# Designing a minibinder against a bacterial DUF192 domain

How can a helical protein grip a surface made of strands and loops? The site studied here, on a bacterial DUF192 domain-containing protein, mixes aromatic and small nonpolar side chains with charged groups and backbone polar atoms. A binder must cover the greasy parts closely without stranding polar groups away from water. All structures and binding outcomes below were predicted by computer, not measured.

Target sequence: MTMRFDAVVSVRFLQSAEGGRRTDIVGQVYACPLFVAGRVFACRVLLQEGRAVLGESYELPVAFLFPEDALAVANVGEGVSLWEGRTIARGRILRVAWRRLQE

Starting minibinder, 74 residues: MTEKERLRIFAESLVRNLRRVKRELAEARRAGDRRAERHWQSLYDAIYPIFRANERYFEKHFPELAEALRRLFA

The predicted pose of the binder on its target:
């Protein structure tokens, strides 16, 4: 199964002392809400190493459930956070895949 | 923005999205549009586990929104 992605984000996972998760994330795909520009979009992130270590930074491909809605507000450089009942990672949009439907 | 405000925004987003998905799925079925039906059905199926993973938070802080979501999945 090939996962398409709509954007790449650069985020740092918060340490537990910062209010983040208690444990590392394990798995190749992690589903979570992504907050950007005061809006929220359900997404899946690809953990290329099969894990996300607390306190570490990653460049993560992201696939949105509703990419047209998300890409309308998700611009390069925009601040983002990943959320799991509380903010668990913070960063920025690095890249947005060119939307085939727009052309 | 507080975490409770984020939770409300998220729950409200799920309600809006699920209503849209159900409307579009019904339209696709009426039109016999199998491609659209598969698309909207897949989104319906993807939202359900997201709701289930967060249901306890919604129930605790915004029980009315949790109930609205449960009814939409009924």
């Amino acid at each position: 199964m090939t996962m398409r992605f709509d954007a790449v984000v650069s985020v740092r996972f918060l340490q537990s002392a910062e209010g983040g998760r208690r444990t590392d994330i394990v798995g190749q795909v992690y589903a979570c809400p992504l907050f950007v520009a005061g809006r929220v979009f359900a997404c899946r992130v690809l953990l290329q190493e099969g894990r996300a270590v607390l306190g570490e930074s990653y460049e993560l491909p992201v696939a949105f459930l509703f990419p047209e809605d998300a890409l309308a507000v998700a611009n390069v450089g925009e601040g983002v956070s990943l959320w799991e009942g509380r903010t668990i990672a913070r960063g920025r949009i690095l890249r947005v895949a060119w939307r085939r439907l727009q052309e | 923005m507080t975490e409770k405000e984020r939770l409300r925004i998220f729950a409200e987003s799920l309600v809006r999205n699920l209503r849209r998905v159900k409307r579009e799925l019904a339209e696709a079925r009426r039109a016999g549009d199998r491609r659209a039906e598969r698309h909207w059905q897949s989104l319906y199926d993807a939202i359900y586990p997201i709701f289930r993973a967060n249901e306890r938070y919604f129930e605790k802080h915004f029980p009315e929104l949790a109930e609205a979501l449960r009814r939409l999945f009924a």

In the starting model, the binder's first helix ran from target Trp83 and Phe35, past Pro33 and Val40, to Phe66. Its second helix met target Leu65 and Phe66. Each trial made substitutions in the current lead, the best binder so far, and was compared with it.

## Trial 1: R6F, N17I, L43V

With R6F, N17I and L43V, predicted binding was much weaker, and the binder could not be placed reliably. Binder Arg6 had rested on target Phe35 and Trp83 and hydrogen-bonded to Ser81, a bond phenylalanine cannot make. Binder Asn17 and Leu43 had both touched target Phe66, and their replacements branch at the beta carbon, which helices tend to disfavor. Any of the three could have contributed.

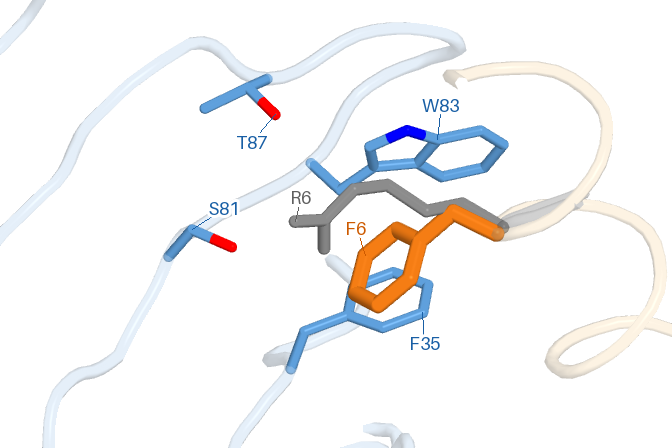
R6F, overlaid on the earlier pose near target Phe35, Ser81 and Trp83, with the old side chain gray, the new one orange and target residues blue. Throughout, dashed lines are the polar contacts of just the one model drawn; the discussion ignores those that don't recur across predictions.

## Trial 2: E3I, L7W, R20H

The modelled interface deteriorated sharply with E3I, L7W and R20H, leaving no dependable pose. Isoleucine could not reproduce the hydrogen bonds from binder Glu3 to target Trp83 and Thr87. Tryptophan may have crowded the spot where binder Leu7 met target Trp83. Histidine, shorter and mostly neutral, was a poor replacement for binder Arg20 in its salt bridge with target Asp69.

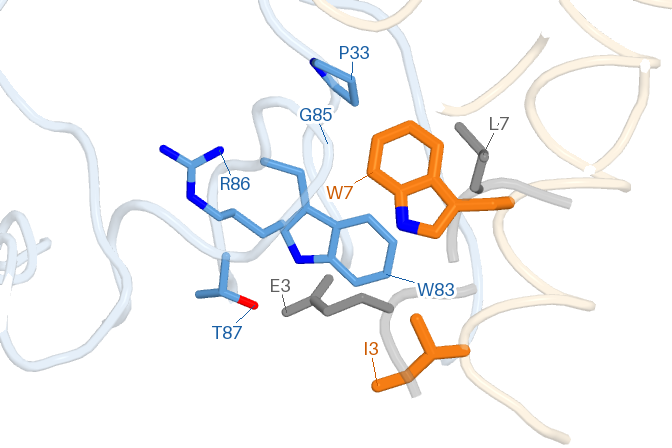
L7W and E3I beside target Trp83, Arg86 and Thr87.

## Trial 3: E3H

E3H alone was expected to reduce affinity. Binder His3 lay against target Trp83 and Arg86 and hydrogen-bonded to the Gly85 backbone, but the glutamate's bonds to Trp83 and Thr87 were gone. A carboxylate, able to accept several hydrogen bonds, probably suited these donors better. The starting design remained the lead.

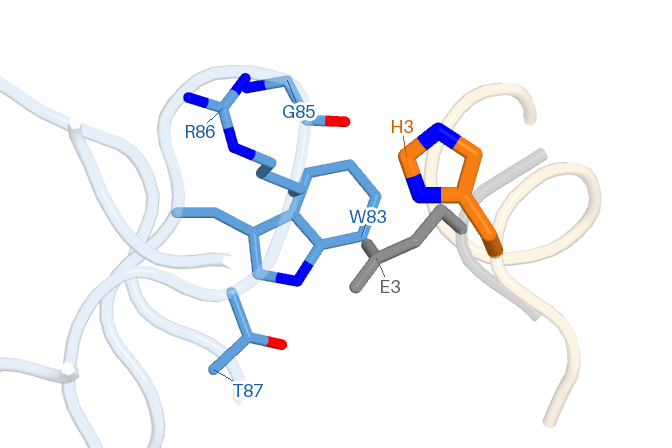
E3H among target Trp83, Gly85, Arg86 and Thr87.

## Trial 4: M1Q, R6Y, N17F

M1Q, R6Y and N17F together improved the modelled interface, and all three were carried forward. Binder Gln1 gave up the methionine's contact with target Gly38. Binder Tyr6 now lay against target Phe35 and Gly38, leaving the arginine's partners Trp83 and Ser81 behind. Binder Phe17 touched target Phe66, as the asparagine had.

The pose also shifted. Binder Glu3 and Leu7 gained contact with target Phe35, and binder Phe10 reached target Phe41, while Glu3 lost target Arg86 and Thr87. Fuller coverage of Phe35 may have outweighed the lost hydrogen bonds, though this trial could not single out one substitution.

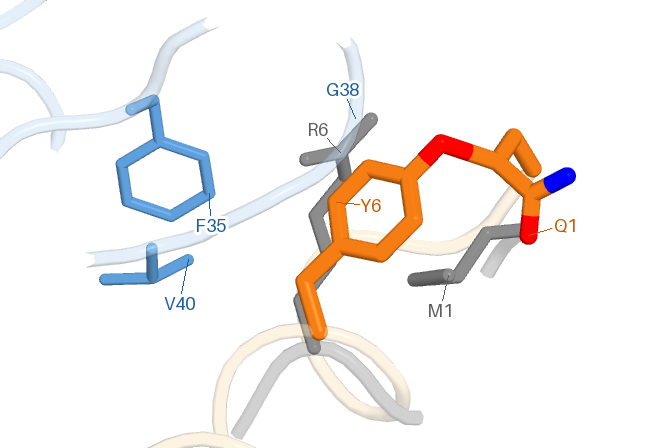
R6Y and M1Q near target Phe35, Gly38 and Val40, with the old binder overlaid on the new pose.

## Trial 5: L7V, I50F, N54Q

The variant carrying L7V, I50F and N54Q was predicted to bind far worse, with no trustworthy placement. Binder Ile50 had nestled against target Ala31, Cys32, Pro33 and Ala42, where a phenyl ring may not fit. Binder Asn54 had hydrogen-bonded to the target Gly85 backbone, and glutamine's extra carbon could displace the amide. Valine also shortened binder position 7, beside target Phe35 and Trp83.

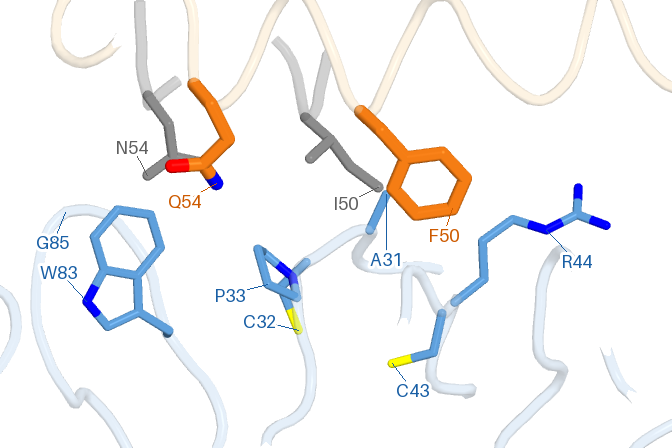
I50F and N54Q near target Ala31, Cys32, Pro33, Trp83 and Gly85.

## Trial 6: F17L

F17L made the modelled interaction much weaker, and the binding geometry became uncertain. Binder Phe17 had contacted target Phe66. Leucine is also nonpolar, so hydrophobicity alone was evidently not enough here. Its branched shape may have fitted poorly, but one contact does not explain so large an effect.

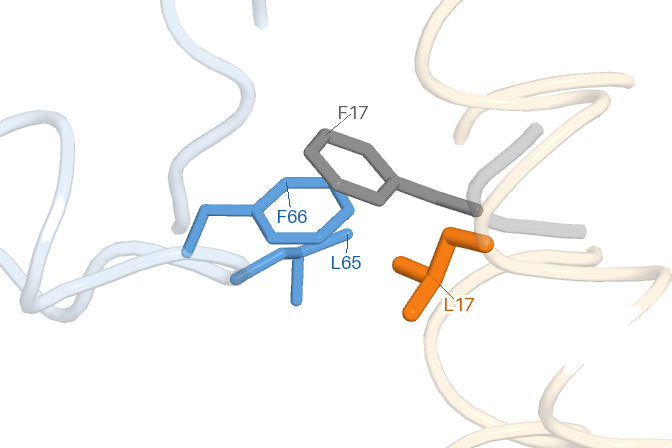
F17L beside target Leu65 and Phe66.

## Trial 7: Y6F, A46D, Y57F

Y6F, A46D and Y57F were expected to reduce affinity greatly, and no reliable complex emerged. Binder Tyr6, against target Phe35 and Gly38, and binder Tyr57, against target Trp83, each lost a hydroxyl. Aspartate put a charge where binder Ala46 had met target Leu65. The cost of shielding that charge from water is a plausible cause, though it was not tested alone.

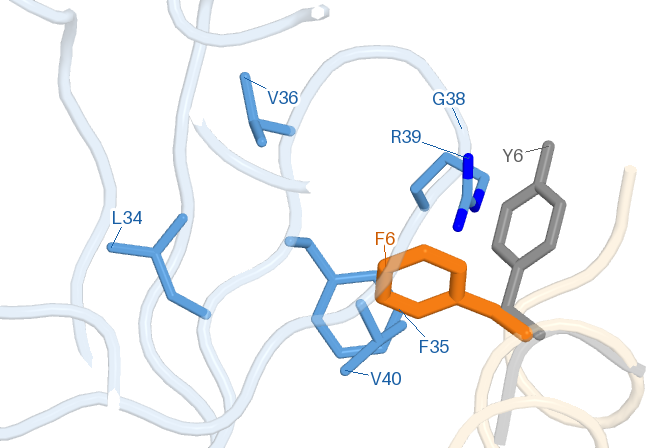
Y6F, overlaid on the earlier pose near target Phe35, Gly38 and Val40.

## Trial 8: Y6H, V21S, I50V

After Y6H, V21S and I50V, predicted binding was far weaker and the pose was left in doubt. Each substitution withdrew nonpolar surface from the binder: Tyr6 had covered target Phe35, Val21 had touched target Phe66, and Ile50 had sat on the patch around target Pro33. Several small losses may have added up.

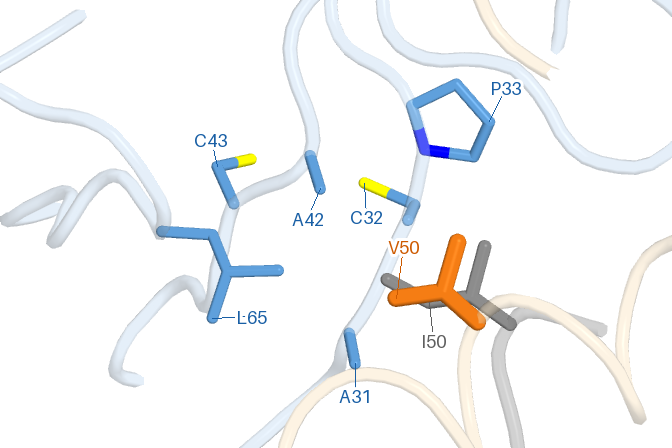
I50V against target Ala31, Cys32, Pro33 and Ala42.

## Trial 9: Y6W, L7Q, L43W

Combining Y6W, L7Q and L43W caused the modelled interface to deteriorate severely, with no credible docking. The tryptophans added bulk where binder Tyr6 had met target Phe35 and Gly38, and where binder Leu43 had met target Leu65 and Phe66. Glutamine brought a polar amide to the target rings that binder Leu7 had covered. Crowding and mismatched polarity were both possible causes.

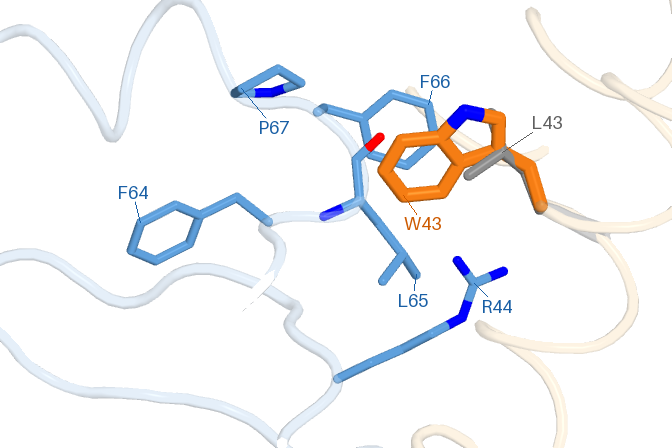
L43W, overlaid on the earlier pose near target Arg44, Leu65 and Phe66.

## Trial 10: L7N, L14F, Y57F

With L7N, L14F and Y57F, the design was predicted to bind much worse and lacked a well-defined position. Asparagine, shorter and more polar than binder Leu7, probably covered target Phe35 and Trp83 poorly. Binder Leu14 had only grazed target Ala42, but that did not guarantee room for a ring. Binder Tyr57, next to target Trp83, again lost its hydroxyl.

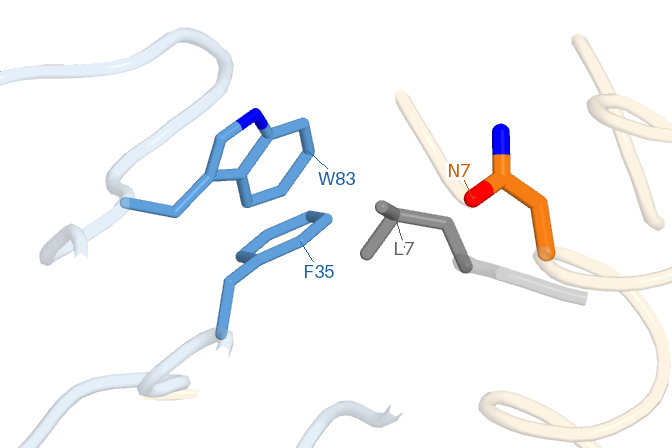
L7N, overlaid on the earlier pose beside target Phe35 and Trp83.

## Trial 11: F17N

F17N was expected to enhance affinity greatly, and the variant became the current lead. The restored binder Asn17 touched target Phe66 just as the phenylalanine had, so the contacts do not explain the gain. Perhaps a compact polar side chain sat more comfortably there than phenylalanine or leucine. The reversal also implied that the gain in trial 4 came from M1Q, R6Y or both, despite N17F.

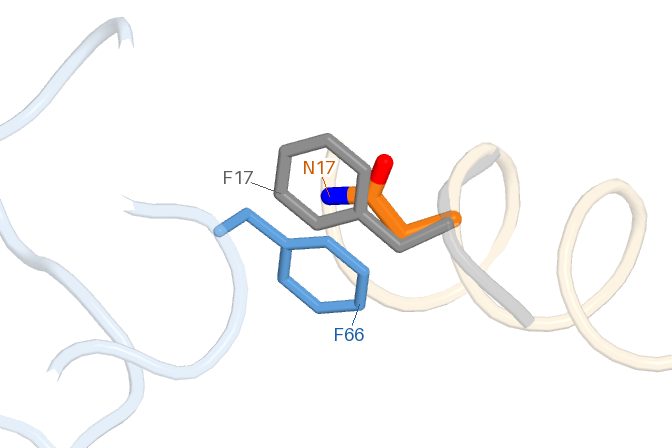
F17N beside target Phe66.

## Trial 12: E3Q, F10E, R20Y

The modelled interaction became far weaker with E3Q, F10E and R20Y, and no pose could be trusted. Binder Phe10 had spanned target Pro33, Val40, Phe41 and Ala42, a nonpolar bed ill suited to a carboxylate. That made F10E the likeliest cause on chemical grounds. However, binder Glu3 also lost its charge beside target Trp83, and a ring replaced binder Arg20, which had just brushed target Phe66.

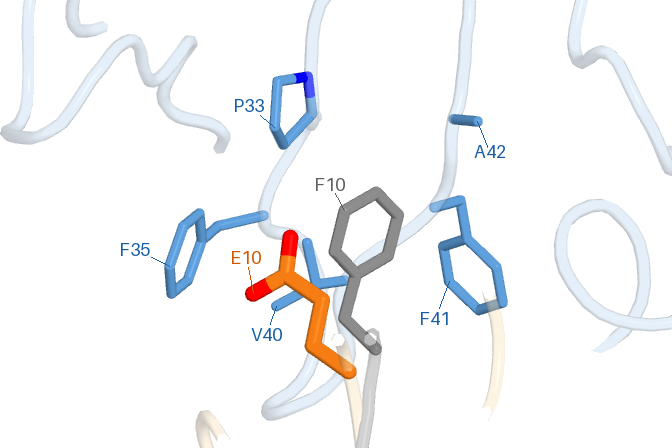
F10E, overlaid on the earlier pose near target Pro33, Val40, Phe41 and Ala42.

## Trial 13: L7R, F10H, N17Y

L7R, F10H and N17Y left predicted binding much weaker and the arrangement of the partners unresolved. Binder position 7 took on a charge beside target Phe35 and Trp83, and position 10 offered a smaller, more polar ring to the surface around target Val40. Tyrosine at binder position 17 returned an aromatic ring to target Phe66, where asparagine had already outperformed phenylalanine.

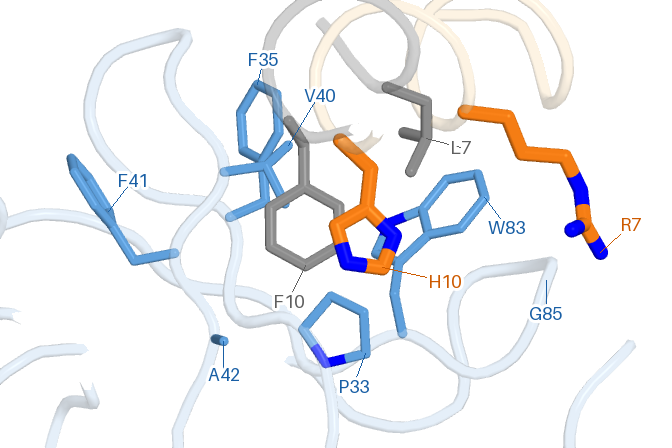
F10H and L7R near target Pro33, Phe35, Val40 and Trp83.

## Trial 14: R20Y, S42Y, I50V

A large drop in predicted affinity followed R20Y, S42Y and I50V, again without a reliable pose. Binder Ser42 had hydrogen-bonded to target Arg44 through both backbone and side chain, and tyrosine would hold its hydroxyl much farther out. Valine trimmed binder position 50 over target Pro33, while tyrosine replaced the light touch of binder Arg20 on target Phe66. Their shares could not be separated.

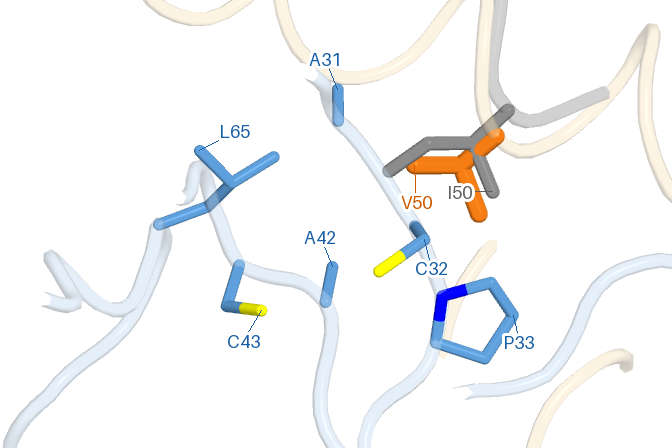
I50V, overlaid on the earlier pose near target Ala31, Cys32, Pro33 and Ala42.

## Trial 15: L7V, L43Y, I50V

The design with L7V, L43Y and I50V was predicted to bind far worse, although it kept a defined pose. Binder Val7 still reached target Phe35 and Trp83. Binder Tyr43 kept target Leu65 and Phe66 and added a hydrogen bond to the Leu65 backbone. Binder Val50, however, retained only target Ala31 and Pro33, losing Cys32 and Ala42.

Nearby, binder Ser42 lost its side-chain bond to target Arg44, and binder Ile47 moved from target Phe66 to Leu65. The new hydrogen bond apparently could not repay the disturbed fit along the second helix.

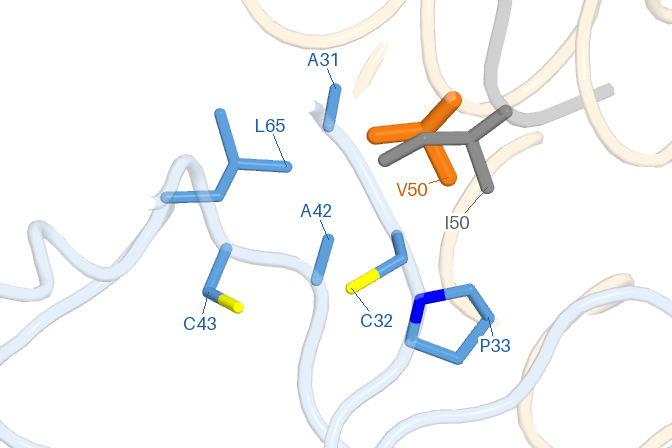
I50V beside target Ala31, Cys32, Pro33 and Ala42.

## Trial 16: Y6R

On its own, Y6R made the modelled interface deteriorate greatly. Binder Arg6 touched target Phe35 and Trp83 and hydrogen-bonded to Ser81 and Thr87, and the pose shifted toward the starting arrangement. Binder Glu3 regained target Arg86 and Thr87 but stopped packing against Phe35 and Trp83, and binder Leu7 lost target Phe35. In this background, tyrosine seemed to support a pose whose coverage of Phe35 was worth more than those polar contacts.

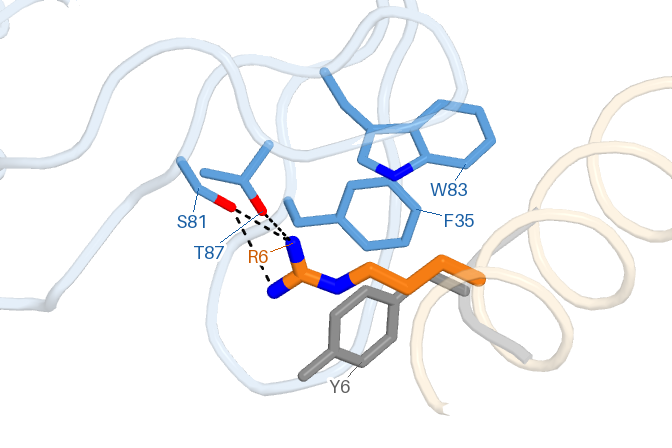
Y6R near target Phe35, Ser81, Trp83 and Thr87, with the old binder overlaid on the new pose.

## Trial 17: Y6R, P49D, L69F

When Y6R was joined by P49D and L69F, the modelled interaction got stronger, and all three were kept. This time binder Arg6 stayed against target Phe35 and Gly38, as the tyrosine had, and added a hydrogen bond to the Gly38 backbone. Binder Glu3 lost its packing against target Trp83 but kept its hydrogen bond.

Neither binder position 49 nor 69 made steady contact with the target, before or after. Yet the pair reversed the outcome of Y6R alone, so one or both presumably acted through the binder's own structure. Removing a proline may have regularized the second helix, and Phe69 may have altered how the third helix packed.

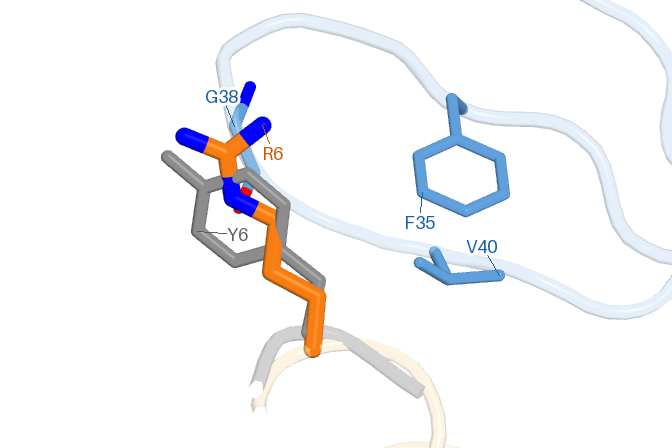
Y6R beside target Phe35, Gly38 and Val40.

## What the predictions favor at this site

The design from trial 17 was the best overall, with a confidently modelled interface and far stronger predicted binding than the start. Its net substitutions were only M1Q, P49D and L69F.

Final sequence: QTEKERLRIFAESLVRNLRRVKRELAEARRAGDRRAERHWQSLYDAIYDIFRANERYFEKHFPELAEAFRRLFA

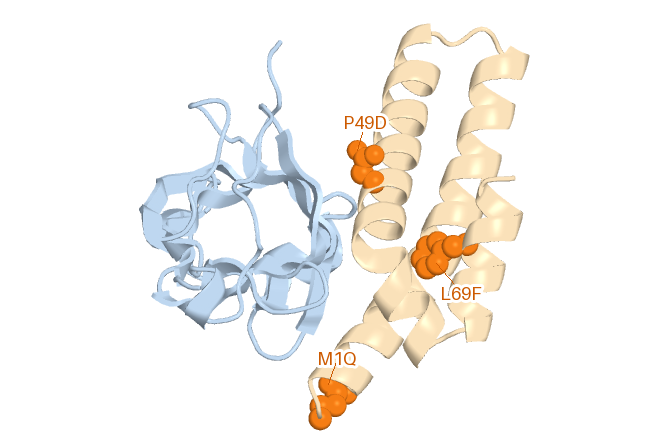
The final complex, with the target pale blue, the binder pale orange and side chains that differ from the start shown as orange spheres.

On the first helix, the predictions favored covering target Phe35 with binder Glu3, Leu7 and residue 6, with Glu3 also accepting a hydrogen bond from target Trp83. Position 6 did well when it lay toward target Gly38, either as tyrosine or as arginine accompanied by Asp49 and Phe69. Binder Phe10 supplied a nonpolar ring over target Pro33 and Val40. Beside target Phe66, the compact Asn17 was preferred to phenylalanine or leucine, with binder Arg20 and Val21 completing that contact.

On the second helix, the favored designs kept aliphatic side chains: Leu43 and Ala46 at target Leu65, Ile47 at Phe66, and Ile50 across Ala31, Cys32, Pro33 and Ala42. The short polar binder residues Ser42 and Asn54 hydrogen-bonded to target Arg44 and the Gly85 backbone, while binder Tyr57 rested on target Trp83.

The predictions argued against polar or charged groups at binder positions 7, 10 and 46, aromatic bulk at 43, and resizing Ile50, although those substitutions were tested only in combinations. They also warned against trading coverage of target Phe35 for extra hydrogen bonds.